Engineer: The target is a single-stranded DNA-binding protein from the Terrabacteria group: MAVRGLNKVFLIGNLGADPEMRYTPSGRAVTTFRLAVSRTWKDPNTGEQQQDTQWFRVVAWAQLAEICNRYLSRGRQVFVEGRLQTRSWEGQDGTRRYVTEVVAQDVVLLGAAPAVAEELPAIDLGVPPEEGLEEEEELPF

The starting design is an 80-residue minibinder: SLEEALRLLREFRRDVREGKPNREGPYGQYLGRYSEDDLPITLIGAANKFRSDSPEALERILRRLDRAIEEVRELIEAQQ

Structure prediction before any mutation:
């Protein structure tokens, strides 16, 4: 009998640009943003500082989408808890196209903002929105 | 494996609580992205160094990590 797997993503990183919010044809809010996670280390053989930056595309739905759109901006640091999802669709030229995204279940704002934080609300959205599970509204690209 | 996922998740939680994620090399960043046998496992933990003036934010993050740790422990037991 097949058993459930594990799908959890935890990120602390900075937004590369302002989030983009839009509404799907059915009226659901969705906000996307890209999060950069970087680390720096020293190459033990050459002594040079090295840096690696990984980019994650984060998608938030419904109320979380509205919160992200309202409170996040380029440069803000956030913690994201979510799951990894790969979506595919057929491009105009007939080829399969894929995008891998982190679907956020919670976003917590941290203090790397250049601005003054107006004590950003720490909203507990621990209940994942499971109604109408996945898919019905695939985001374009 | 799930046991490795549990170890890395605990290490990630410890480093987040101590304020030094990504201190040396990757931990948890791409662990478990491949299915193995019949149990698909994806666990990614990746973090910049961060600061927070809000103890509530850190507590919330740690609570989420604790829930994840417990879920992985339950999955390991279910494989017994």
């Amino acid at each position: 009998m097949a058993v459930r797997g594990l799908n959890k993503v935890f990120l602390i990183g900075n937004l590369g640009a302002d989030p983009e919010m839009r509404y799907t044809p059915s009226g659901r809010a969705v906000t996307t943003f890209r999060l950069a996670v970087s680390r720096t280390w020293k190459d033990p053989n050459t002594g040079e500082q090295q840096q690696d930056t990984q980019w994650f595309r984060v998608v938030a739905w419904a109320q979380l989408a509205e919160i992200c759109n309202r409170y996040l901006s380029r440069g803000r640091q956030v913690f994201v808890e979510g799951r990894l999802q790969t979506r595919s669709w057929e491009g105009q030229d007939g080829t399969r196209r894929y995008v891998t995204e982190v679907v956020a279940q919670d976003v917590v704002l941290l203090g790397a903002a250049p601005a003054v934080a107006e004590e950003l609300p720490a909203i507990d959205l621990g209940v994942p929105p499971e109604e109408g599970l996945e898919e019905e509204e695939e985001l374009p690209f | 494996s799930l046991e490795e996922a549990l170890r890395l998740l605990r290490e990630f939680r410890r480093d987040v609580r101590e304020g030094k994620p990504n201190r040396e090399g990757p931990y948890g960043q791409y662990l478990g992205r491949y299915s193995e046998d019949d149990l698909p496992i994806t666990l990614i933990g990746a973090a910049n160094k961060f600061r927070s003036d809000s103890p509530e934010a850190l507590e919330r993050i740690l609570r989420r990590l604790d829930r994840a740790i417990e879920e992985v422990r339950e999955l390991i037991e279910a494989q017994q």

How does it sit?

Analyst: All structures and binding effects here are computed, with no experimental measurement behind them. The binder's strand, around positions 41 to 47, pairs with target L6, K8, F10 and I12 through backbone hydrogen bonds. Both binder helices lean on target F10, and the second also forms salt bridges with target K8, E81 and D106.

Engineer: What happens with L to E at position 9, A to R at 57, I to V at 61 and L to N at 75?

Analyst: The design is predicted to bind worse. Binder R57 gains a hydrogen bond to target L109, and E9 still touches target F10. However, the second helix loses target V108 at position 61, target L6 at 75, and two salt bridges. Those losses may outweigh the gain.

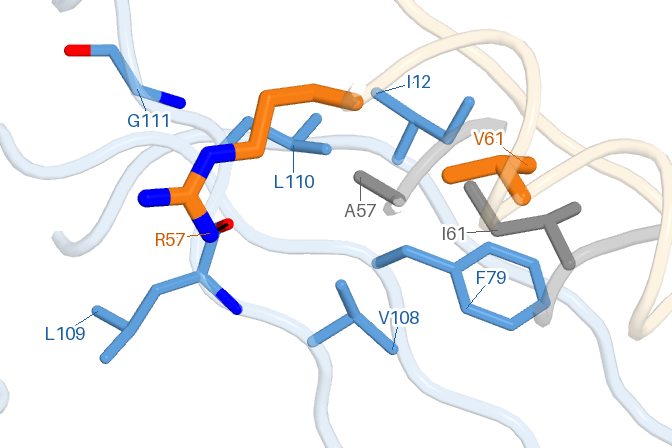
Binder changes A57R and I61V near target F79, V108 and L109, with old side chains gray, new ones orange and target residues blue. Here and below, any dashes link polar atoms that lie close in one sampled model; the description keeps to bonds found in a majority of the models.

Engineer: And I to L at position 44, N to R at 48, R to F at 60 and R to K at 63?

Analyst: That comes out far behind in the prediction, with no reliable placement. In the parent sequence, I44 rests against target V9, F56 and L84, N48 makes several hydrogen bonds, and R60 pairs with target D106. Disturbing any of these could matter.

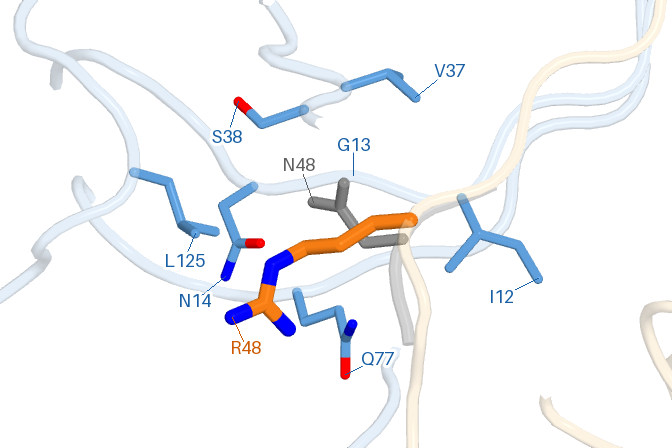
Binder change N48R near target I12, N14 and S38.

Engineer: What about D to M at position 38, G to K at 45, A to D at 47 and R to A at 63?

Analyst: Binding is much less likely, by the model, and the placement is again uncertain. Binder positions 45 and 47 lie by target F10 and I12, so putting charges against those hydrophobic residues is a plausible cause.

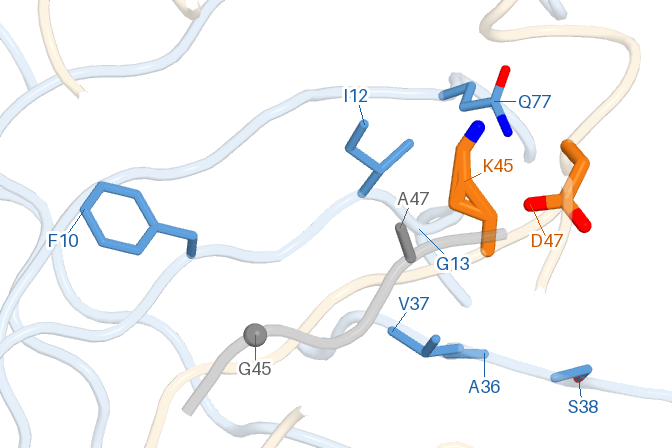
Binder changes A47D and G45K, laid onto the earlier pose, near target F10 and I12.

Engineer: L to K at position 9, alone?

Analyst: It is predicted to bind far worse. The first helix's leucine touches target F10, while the lysine variant has no dependable pose. Hydrophobic packing probably matters, though glutamate kept this contact earlier, so charge alone is an incomplete explanation.

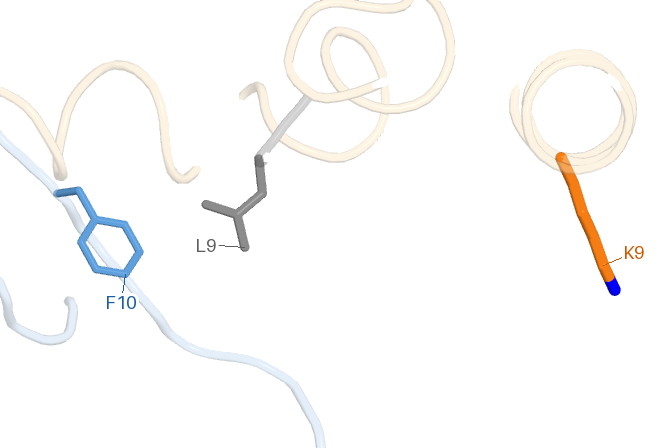
Binder change L9K, laid onto the earlier pose, beside target F10.

Engineer: L to N at position 39?

Analyst: The prediction is about level. This loop position keeps target R4 and lets go of G5, suggesting it needn't be hydrophobic.

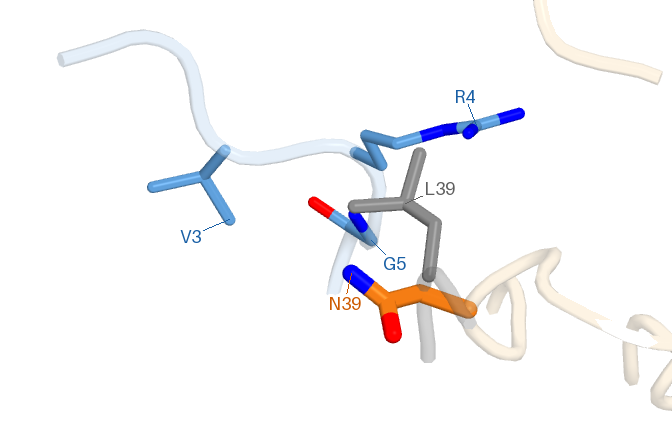
Binder change L39N near target V3, R4 and G5.

Engineer: I to A at position 41?

Analyst: It comes out behind in the prediction. The strand's isoleucine lies against target L6, which alanine hardly reaches. The smaller side chain probably leaves that hydrophobic spot poorly covered.

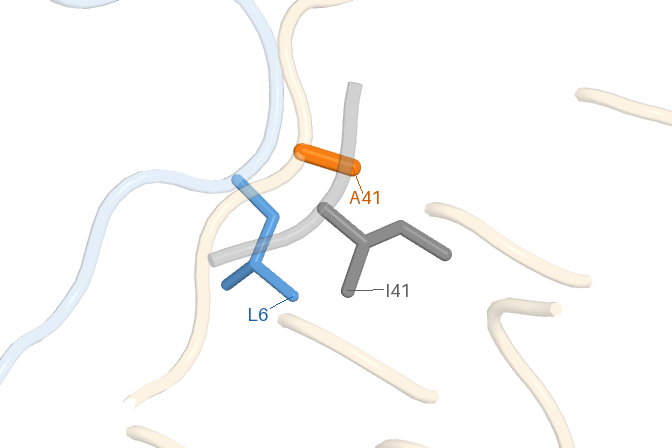
Binder change I41A beside target L6.

Engineer: D to G at position 38?

Analyst: Predicted binding is essentially unchanged. Neither residue makes lasting contact with the target from this loop.

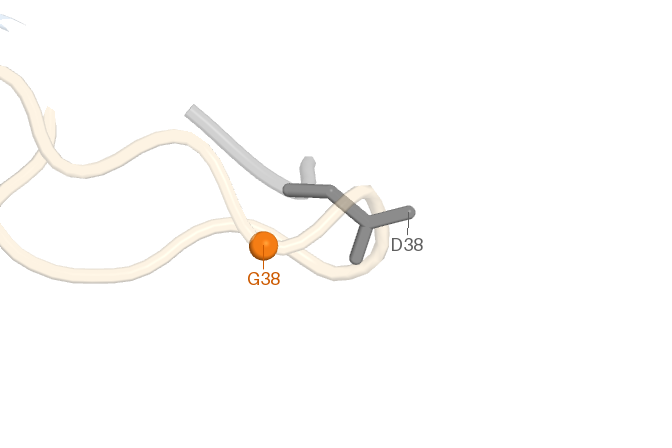
Binder change D38G, with no target residue close enough to draw.

Engineer: T to F at position 42?

Analyst: The model rates it about the same. Threonine pairs its backbone with target L6 and K8 and touches N7 and L84, whereas phenylalanine only grazes L6 and K8. The contacts don't explain why this costs so little.

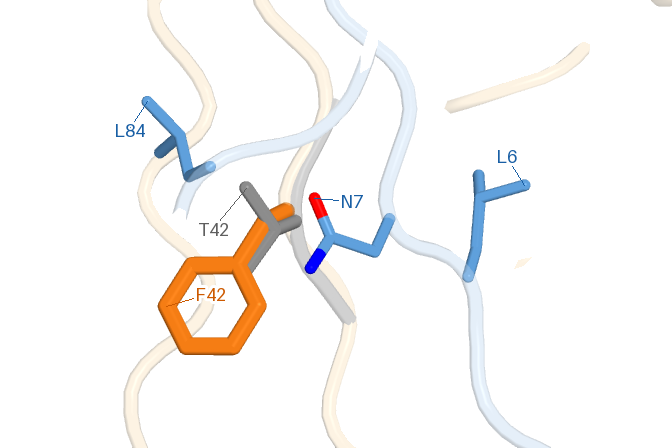
Binder change T42F near target L6, N7 and L84.

Engineer: How about G to Q at position 25, K to Y at 49, S to L at 52 and R to V at 60?

Analyst: These finish roughly even in the prediction. Binder position 60 loses its salt bridge to target D106 and position 49 its hydrogen bond to Q77, while L52 settles against target L110. The bridge seems dispensable in this combination.

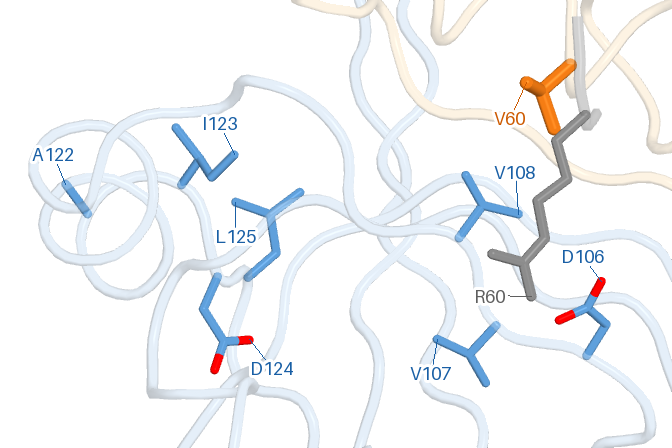
Binder change R60V near target D106 and V108.

Engineer: G to L at position 45?

Analyst: This is predicted to bind better and becomes the parent sequence. Glycine only brushes target F10, while leucine packs against the ring, although binder L43 loses that contact. Leucine plausibly adds hydrophobic cover, and it generally suits a strand better than glycine.

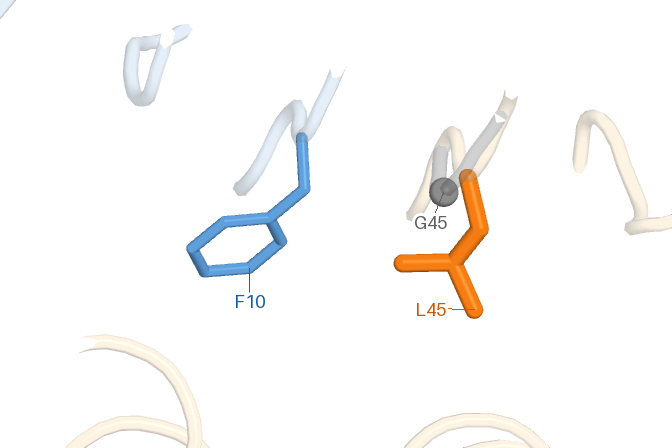
Binder change G45L beside target F10.

Engineer: Then I to G at position 41, N to Y at 48, A to I at 57 and R to N at 64?

Analyst: The variant falls far behind in the prediction. Binder G41 scarcely reaches target L6, echoing the alanine round. Y48 loses hydrogen bonds to target N14 and Q77, and N64 trades the salt bridges with target E81 and D106 for a hydrogen bond to D106. The blame can't be divided among them.

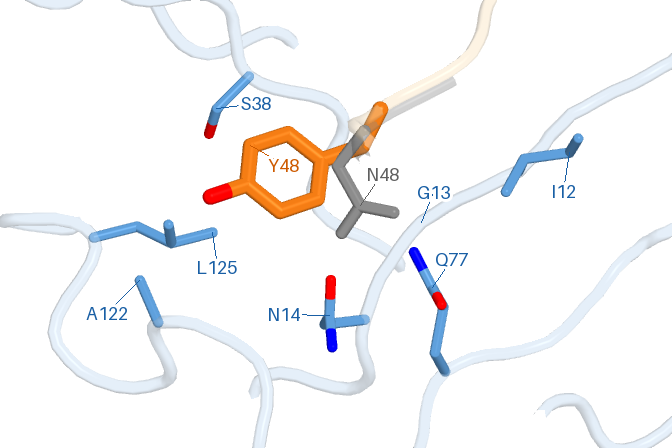
Binder change N48Y near target N14, S38 and Q77.

Engineer: P to L at position 40, I to V at 44, A to I at 46 and F to H at 50?

Analyst: Binding is about as likely as before, by the model. The strand keeps its backbone pairing. Binder I46 gains target L11, while V44 loses target L84 and H50 loses L110, so the effects may offset each other.

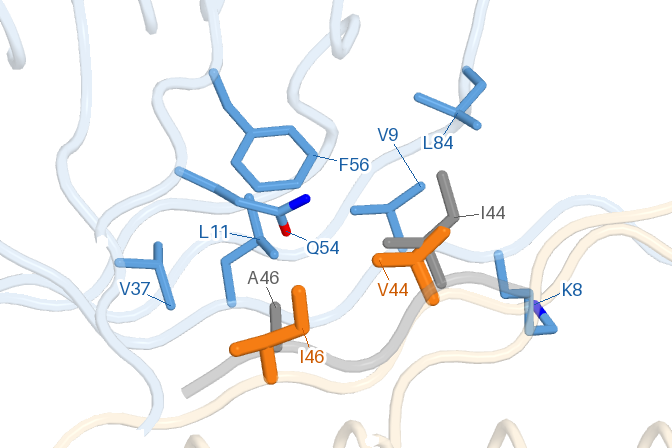
Binder changes A46I and I44V near target L11, F56 and L84.

Engineer: L to I at position 39, K to Y at 49, F to V at 50 and R to Y at 51?

Analyst: The prediction hardly moves. Binder V50 loses target L110 but keeps I12, and Y49 retains the backbone hydrogen bond to target Q77. These loop positions appear tolerant.

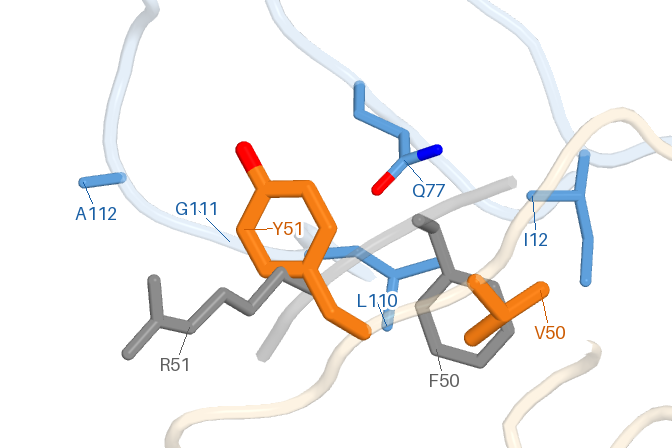
Binder changes R51Y and F50V near target I12, L110 and G111.

Engineer: L to I at position 75?

Analyst: It roughly ties in the prediction. This residue, late in the second helix, shifts from target L6 to R4, apparently an even exchange.

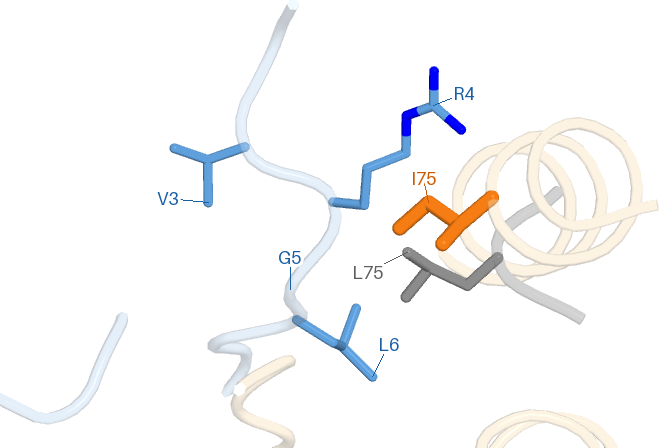
Binder change L75I near target R4 and L6.

Engineer: What of L to F at position 43, N to S at 48, R to H at 64 and A to E at 68?

Analyst: The set comes out ahead in the prediction and becomes the parent sequence. Binder F43 moves from target K8 to L6 and F10. H64 also reaches F10, replacing its salt bridges with a hydrogen bond to target D106, although L45 no longer touches F10. S48 hydrogen-bonds to the backbone of target I12 and S38, and E68 keeps target K8 and F10. Rings gathering around F10 may help, but no change is tested alone.

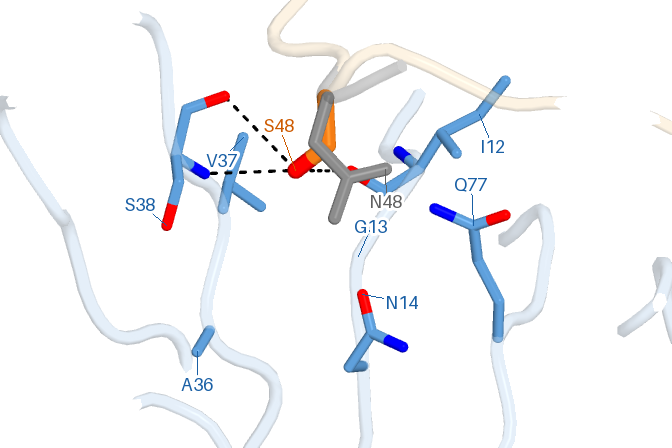
Binder change N48S near target I12 and S38.

Engineer: And P to A at position 40, A to I at 47, A to S at 57 and R to F at 60?

Analyst: That is predicted to bind far worse. None of the four holds a steady contact, so the binder loses its links from position 40 to target L6, from 47 to I12 and from 60 to D106. Neighbouring contacts go too, suggesting a shifted binder without revealing which change is responsible.

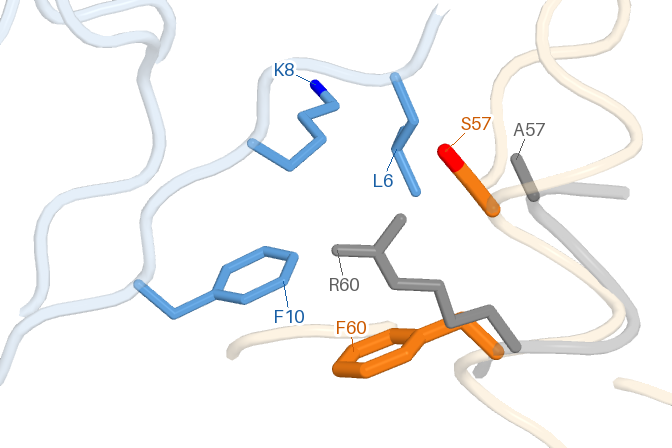
Binder changes R60F and A57S, with the old binder laid onto the new pose, near target L6, K8 and F10.

Engineer: Which design is best overall?

Analyst: The one carrying L45, F43, S48, H64 and E68. It is predicted to bind far better than the start, with a confidently modelled interface: SLEEALRLLREFRRDVREGKPNREGPYGQYLGRYSEDDLPITFILAASKFRSDSPEALERILRHLDREIEEVRELIEAQQ

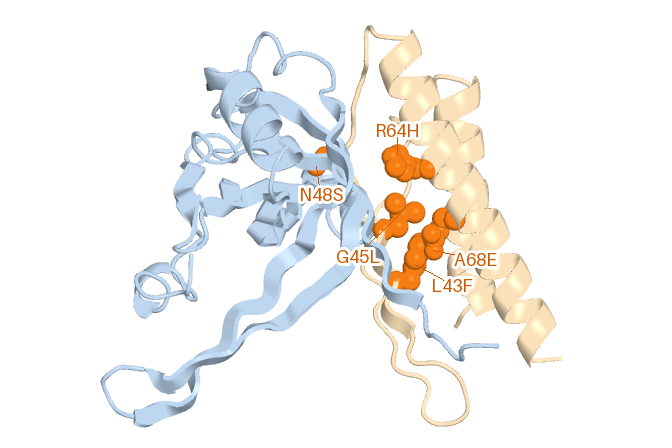
The whole final complex, with the target pale blue, the binder pale orange and side chains that differ from the start as orange spheres.

Engineer: So what does this target want?

Analyst: The predictions favor a binder strand paired along target L6 to I12, with hydrophobic cover over L6 and F10. On the binder, that means isoleucine at 41, leucine at 9 and 45, and a branched hydrophobic residue at 44 facing target V9 and F56. As a group, they also favor rings at 43 and 64, small polar serine at 48 and glutamate at 68. Binder positions 38, 39 and 49 to 51 look flexible in their requirements.

The predictions disfavor shrinking binder position 41 or placing lysine at 9. Charges at 45 and 47, bulky residues at 48, replacing alanine at 47 and phenylalanine at 60 also look risky, though each appears only alongside other changes.